# Mutating a minibinder against a YdhG-like protein

The target was a YdhG-like domain-containing protein from Bacteroidota: MLNPLESFYFGKEEPIRSCLLTLRELILKQNSRMTAEWKYGMPFFYFKGKMYCYLWIHKKHGHPYIGIANGNKLDHPALLAEKRARMKILLIDPNKDLEVEMIENILQQALNL

The starting design was a helical minibinder of 63 residues: MTEKEKKEIIEEIDDILELAMKYADPEKVLEKLKKKYKNSDPEIVMHLDWVDDPFYDLGLVDK

Predicted structure:
């Protein structure tokens, strides 16, 4: 049986599944102390014992996104708050090549929040 | 309050919320928890405020 995190990733259809798996790898790569957790039925990532980011699928767009826990402290044109009070999201188009440098730039800025 | 006590309360809050997601009305439970802890340690208050955003993502609260 798959644990909930494995079930989340491998239960998705392509290209969503590969996109999410790549995003997970990019997030974990940012620091060796990054850990993955299953919270509220979502894959969360913790850094230094605090919520750092999470992965989800946008209802309207159907696209994966990275939610930045302290996203309100970042001012980047690709980050969207929508109706969130503290978090911002980075939408990822799973049908295009990932903008790895931009994604990692945002993730690196978030490590210092 | 001690760091151990805060951690235990936050874990209990998350357990209650995850049970509410399965068996109850998670939006109402979250609001009750916010009222219960509104004058408690700032870390507990902030945790409950943070839950709003993933709950919004999940479609469990309206904003």
């Amino acid at each position: 049986m798959l644990n909930p995190l494995e079930s989340f990733y491998f239960g998705k259809e392509e290209p969503i599944r590969s996109c999410l798996l790549t995003l997970r790898e990019l997030i974990l790569k940012q620091n060796s102390r990054m850990t993955a957790e299953w919270k509220y039925g979502m894959p969360f990532f913790y850094f230094k014992g605090k919520m750092y980011c999470y992965l989800w699928i946008h209802k309207k767009h159907g696209h994966p996104y990275i939610g930045i826990a302290n996203g309100n402290k970042l001012d980047h044109p690709a980050l969207l708050a929508e109706k969130r009070a503290r978090m911002k999201i980075l939408l990822i188009d799973p049908n295009k090549d990932l903008e790895v440098e931009m994604i990692e730039n945002i993730l690196q800025q978030a490590l210092n929040l | 309050m001690t760091e151990k006590e805060k951690k235990e309360i936050i874990e209990e809050i998350d357990d209650i919320l995850e049970l509410a997601m399965k068996y109850a009305d998670p939006e109402k439970v979250l609001e009750k928890l916010k009222k219960k802890y509104k004058n408690s340690d700032p870390e507990i208050v902030m945790h409950l405020d943070w839950v709003d955003d993933p709950f919004y993502d999940l479609g469990l609260v309206d904003k």

The target site combined hydrophobic strand residues, including M42, F44 and M51, with a loop bearing Y40 and a basic loop bearing K83, R84 and R86. Binder helix 1 met Y40, while helix 3 lay against the strands and both loops. Every structure and outcome here was computed, and none rests on a binding measurement.

## D53→V and L58→F

Binder D53 touched target R84 and M87 and hydrogen-bonded to the backbone of A85, R86 and M87. Binder L58 lay against target Y40, M42 and W56. The candidate ranked far worse than the start, which remained the running best, and had no reliable pose. Valine's inability to accept side-chain hydrogen bonds or phenylalanine's bulk could have been responsible.

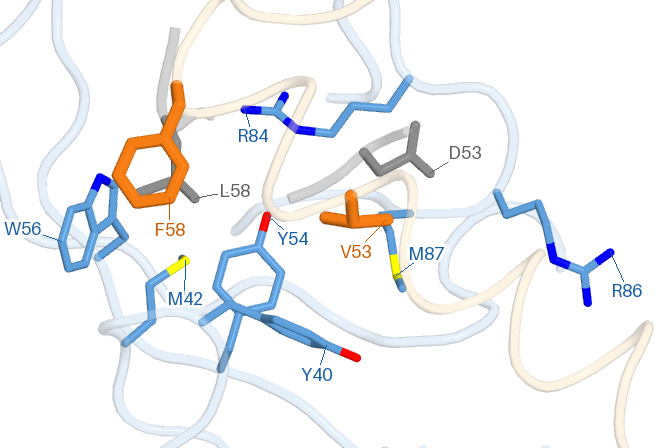
D53→V and L58→F near target M42, R84 and M87, with old side chains gray, new ones orange and target residues blue. In every panel, a dashed line is a polar contact in that particular model; a bond that most other predictions lack is treated as absent in the text.

## H47→D and W50→Y

Binder H47 hydrogen-bonded to target Y40, and binder W50 contacted target M51, N70, R86 and M87. This pair ranked far worse, leaving the binder's placement uncertain. Tyrosine may have covered too little of the tryptophan's site, although the new charge at 47 could also have mattered.

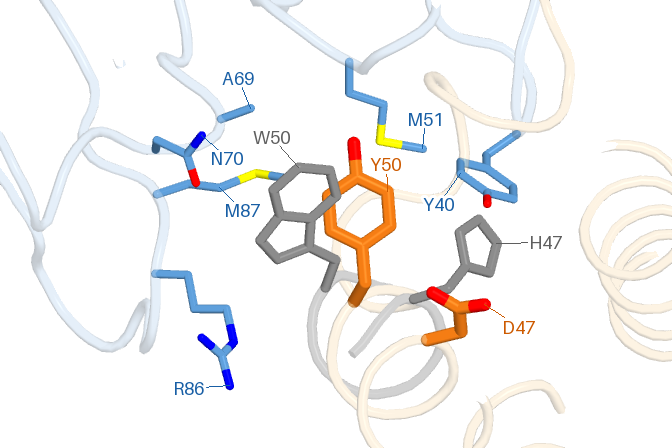
H47→D and W50→Y, overlaid on the earlier pose, near target Y40, M51 and M87.

## D53→N and L58→F

An amide replaced the binder carboxylate facing the target's basic loop, and phenylalanine again replaced the leucine beside target M42. The result ranked far worse, with no dependable pose. Asparagine keeps aspartate's shape without its charge, so charge may have mattered, but L58→F could equally explain both candidates that contained it.

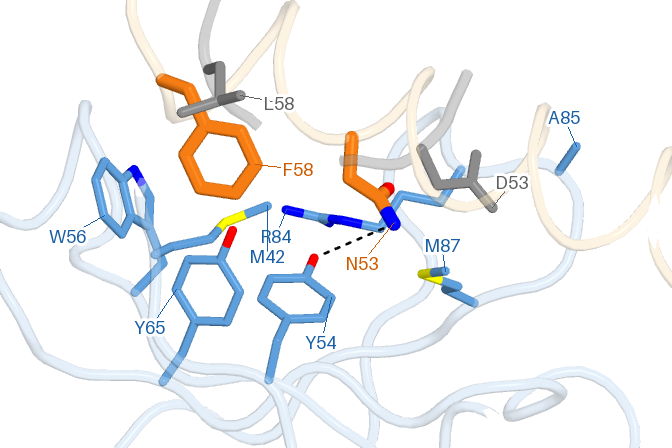
D53→N and L58→F beside target M42, W56, R84 and A85.

## H47→W and W50→L

Binder H47, the partner of target Y40, was enlarged, while binder W50, against target M51, N70, R86 and M87, was made smaller. The candidate ranked worse. The new W47 reached target M51 but made no hydrogen bond to Y40, and L50 kept only target R86 and M87. Binder P54 also lost touch with target Y40. A large ring at 47 apparently did not make up for these losses.

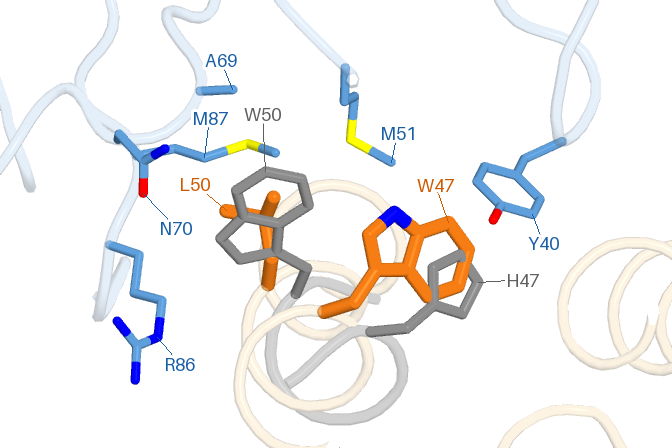
H47→W and W50→L among target Y40, M51, N70 and R86.

## D57→L and L58→E

Binder D57 hydrogen-bonded to target Y54 and Y65 and formed a salt bridge with R84. Its neighbour L58 touched target Y40, M42 and W56. Reversing this acidic and hydrophobic order ranked far worse, and no convincing complex emerged. Each side chain probably faced unsuitable surroundings, with leucine among polar groups and glutamate against a nonpolar surface.

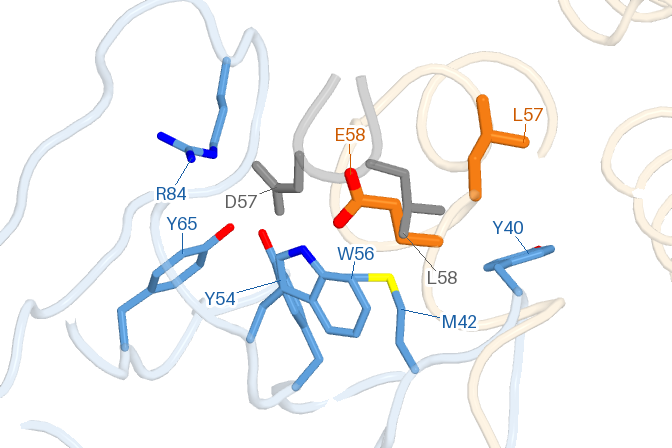
D57→L and L58→E, overlaid on the earlier pose, near target M42, Y54, Y65 and R84.

## D14→K and K32→S

In binder helix 1, D14 formed a salt bridge with target K39 and a hydrogen bond with Y40. Binder K32, in helix 2, had no steady target contact. The candidate ranked far worse and could not be placed reliably. Repulsion between the new lysine and target K39 was a plausible cause, though it was not tested alone.

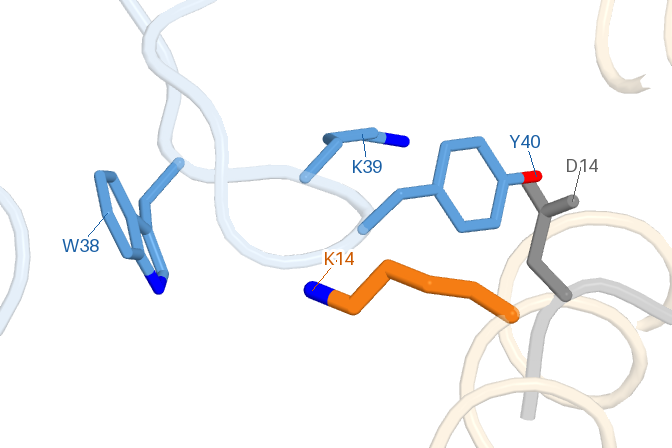
D14→K beside target W38, K39 and Y40.

## M46→I and Y56→W

In binder helix 3, M46 had no persistent partner, while Y56 rested on target K83 and R84. This candidate ranked better and became the running best, carrying both mutations forward.

The new I46 contacted target R86, and binder W56 retained the tyrosine's partners. Binder D53 lost its hydrogen bonds to the backbone of target A85 and R86, and binder P54 lost target Y40. Lysine and arginine have long hydrocarbon stems, and better coverage of these may have outweighed the losses. Neither mutation could be credited separately.

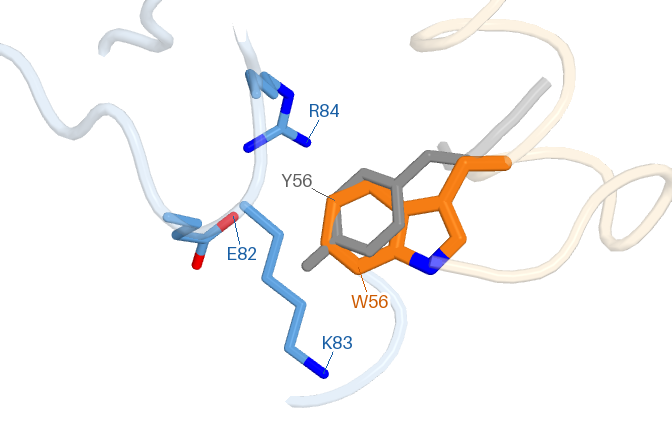
Y56→W beside target E82, K83 and R84.

## E43→R and D53→G

In the running best, binder E43 formed a salt bridge with target K50, and binder D53 touched target R84 and M87. Replacing both acids ranked far worse and left the pose unresolved. Arginine may have repelled target K50, while glycine removed a side chain and could have loosened helix 3.

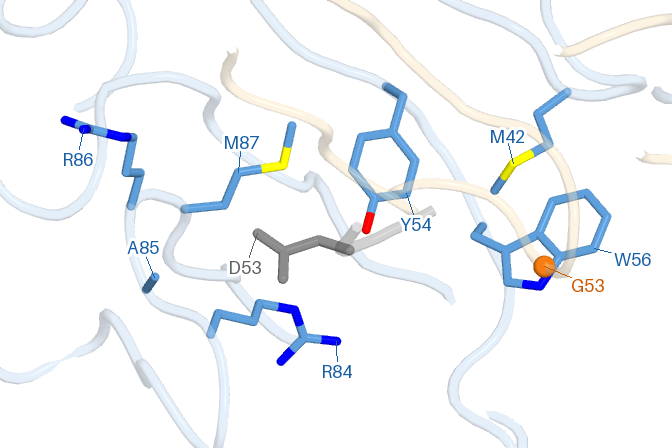
D53→G, overlaid on the earlier pose, near target R84, A85, R86 and M87.

## D14→Y and E18→W

Binder D14 and E18 both touched and hydrogen-bonded to target Y40, with E18 engaging its backbone. D14 also paired with target K39. With aromatic residues at both positions, the design ranked far worse and lacked a trustworthy pose. The larger rings presumably could not reproduce the acids' polar contacts.

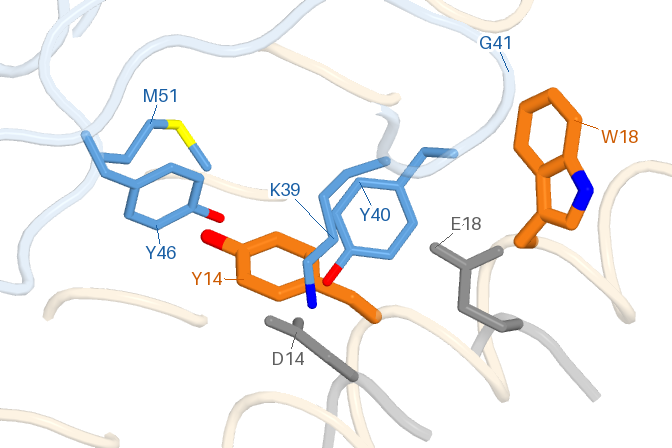
D14→Y and E18→W near target K39, Y40 and Y46.

## D53→S and K63→N

Binder D53 sat against target R84 and M87, and the binder's terminal K63 touched target K83. The candidate ranked far worse, its docking uncertain. Serine, short and neutral, may have suited the basic loop poorly, but an effect of the terminal mutation could not be excluded.

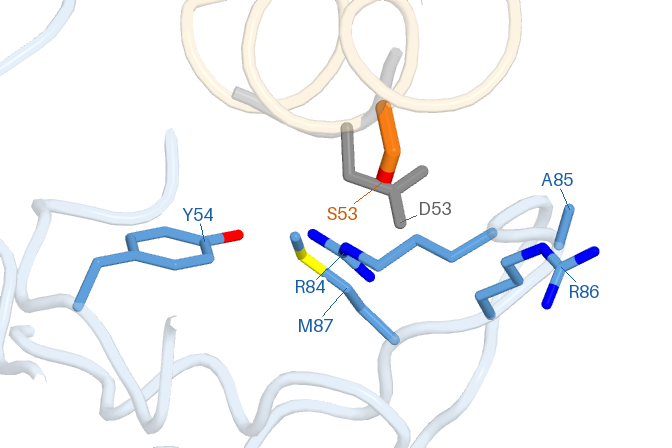
D53→S beside target R84, A85, R86 and M87.

## E43→Q and W56→K

These mutations neutralized the binder acid paired with target K50 and replaced the binder ring resting on target K83 and R84. Together they ranked worse. Binder Q43 had no steady partner, and K56 touched only target K83.

Elsewhere, binder D49 and D53 gained contacts with target A85, as did binder V51 with target Y40. However, target F44 lost binder P54, target K83 lost binder K63, and target Y54 lost its hydrogen bond with binder D57. A more positive binder probably complemented this basic site less well.

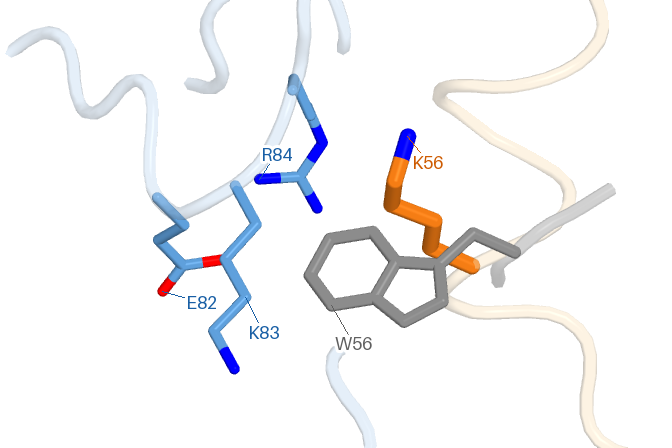
Binder W56→K beside target E82, K83 and R84.

## V51→L and D53→I

Binder V51 only grazed target Y40, whereas binder D53 lay against target R84 and M87. The pair ranked far worse and yielded no credible pose. Isoleucine, like every earlier replacement at 53, removed a negative charge beside the basic loop. Crowding by the larger residue at 51 was another possibility.

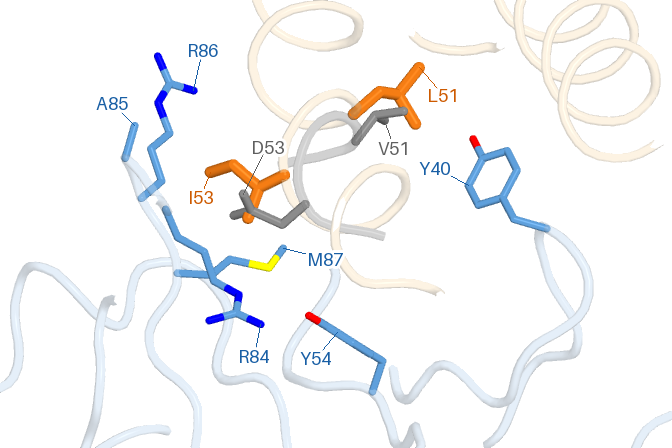
V51→L and D53→I near target Y40, R84 and M87.

## W50→F and W56→Y

Binder W50 now contacted target M51, A69, R86 and M87 and hydrogen-bonded to the A69 backbone. Binder W56, on target K83 and R84, reverted to tyrosine. This combination ranked far worse, with no well-defined placement. Because tyrosine at 56 had supported a pose in the starting design, suspicion fell mainly on phenylalanine, which is smaller than tryptophan and lacks its ring NH donor.

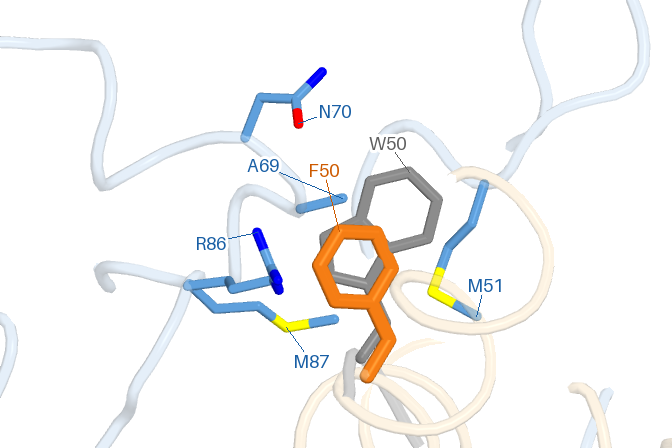
W50→F, overlaid on the earlier pose, among target M51, A69, R86 and M87.

## E18→D and D53→Q

Binder E18 reached the backbone of target Y40, and binder D53 met target R84 and M87. Shortening the first and making the second a longer amide ranked far worse, and the complex could not be modelled with confidence. Aspartate may have fallen short of the backbone, while glutamine altered both reach and charge.

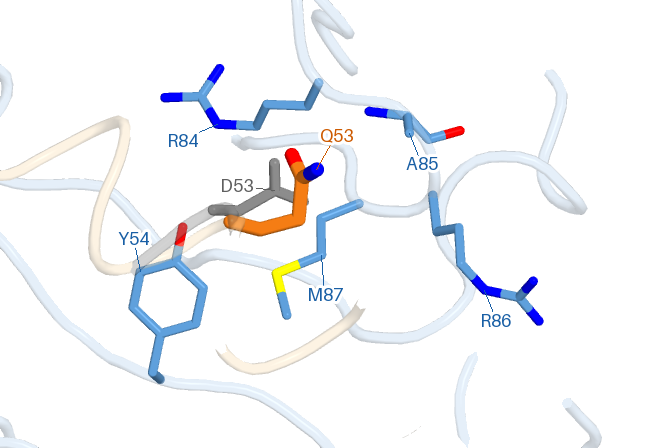
D53→Q beside target Y54, R84 and M87.

## D14→R and D49→N

Binder D14 and D49 formed salt bridges with target K39 and R86, respectively. The candidate ranked far worse and had no reliable orientation. Neither replacement could keep its ion pair, and arginine, like lysine before it at 14, probably opposed the charge of target K39.

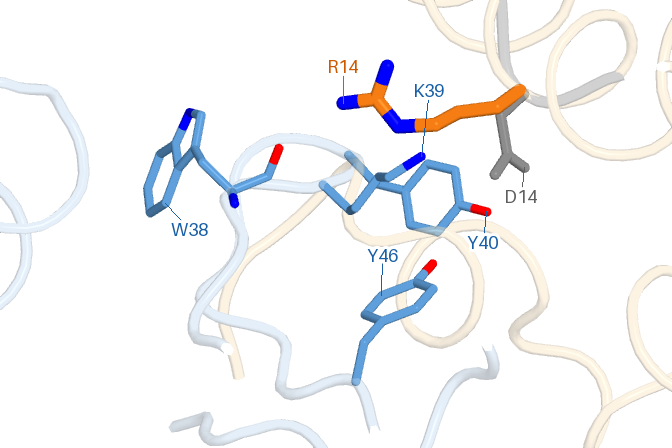
D14→R, overlaid on the earlier pose, beside target W38, K39 and Y40.

## D49→E and P54→V

Binder D49 paired with target R86, while P54, within binder helix 3, rested on target M42, F44 and M87. The candidate ranked far better, and both mutations passed into the running best.

Binder E49 kept the salt bridge, and V54 kept the same hydrophobic partners. New contacts appeared elsewhere, between binder L17 and V51 and target Y40, and between binder H47 and target M51. Valine restores the backbone NH that proline lacks and may have regularized the helix, while glutamate's reach may have eased the ion pairing. Their contributions were not separated.

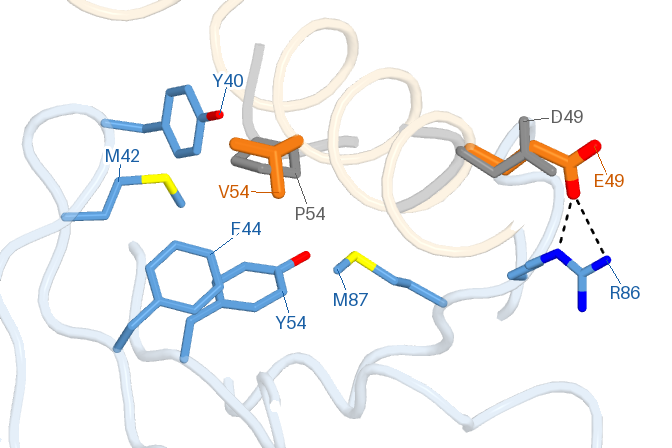
D49→E and P54→V near target M42, F44, R86 and M87.

## L17→M and G59→E

Binder L17 now lay against target Y40, and G59, in a binder loop, brushed target K59. This candidate ranked far worse than the running best. The binder adopted a different pose, in which M17 had no steady contact and E59 formed a salt bridge with target R86. The added acid may have encouraged a competing arrangement, so gaining a salt bridge was no guarantee of a better interface.

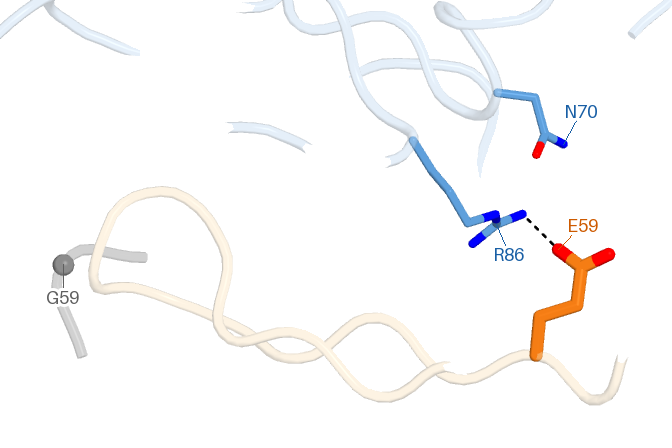
G59→E near target N70 and R86, with the old binder overlaid on the new pose.

## The resulting design

The overall best design carried M46→I, D49→E, P54→V and Y56→W: MTEKEKKEIIEEIDDILELAMKYADPEKVLEKLKKKYKNSDPEIVIHLEWVDDVFWDLGLVDK

It ranked far better than the start and had a confidently predicted interface, in which binder D53 again hydrogen-bonded to the backbone of target A85, R86 and M87.

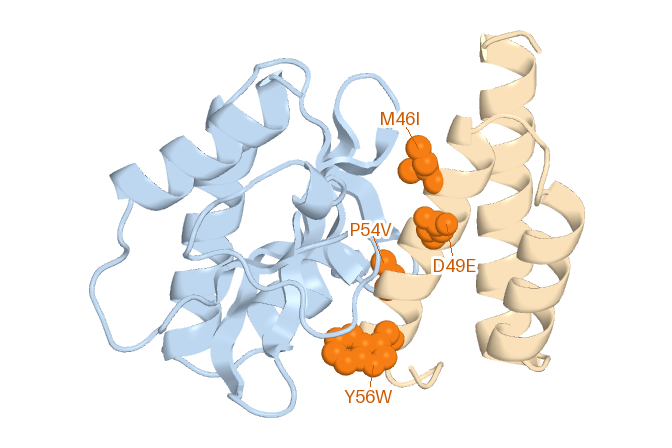
The whole final complex, with the target pale blue, the binder pale orange and the side chains that differ from the start as orange spheres.

## What the predictions favored

The predictions favored a hydrophobic face on binder helix 3. Tryptophan at 50 spanned target M51 and M87 and bonded to the A69 backbone, while valine at 54 and leucine at 58 covered the patch around target M42. Isoleucine at 46 and tryptophan at 56, adopted together, lay along the basic loop. Binder L17, M21, V51 and F55 gathered around target Y40.

Acids supplied much of the polar recognition. Binder D14 and E18 engaged the target's K39 and Y40 segment, E43 met target K50, E49 met target R86, D53 held the basic loop's backbone, and D57 joined target Y54, Y65 and R84.

The predictions disfavored candidates that removed or reversed these charges, shrank binder W50, replaced binder L58 with phenylalanine or glutamate, or combined methionine at 17 with an acid at 59. Since mutations came in pairs, recurring patterns were the firmest guide, and the most consistent was to keep aspartate at binder position 53.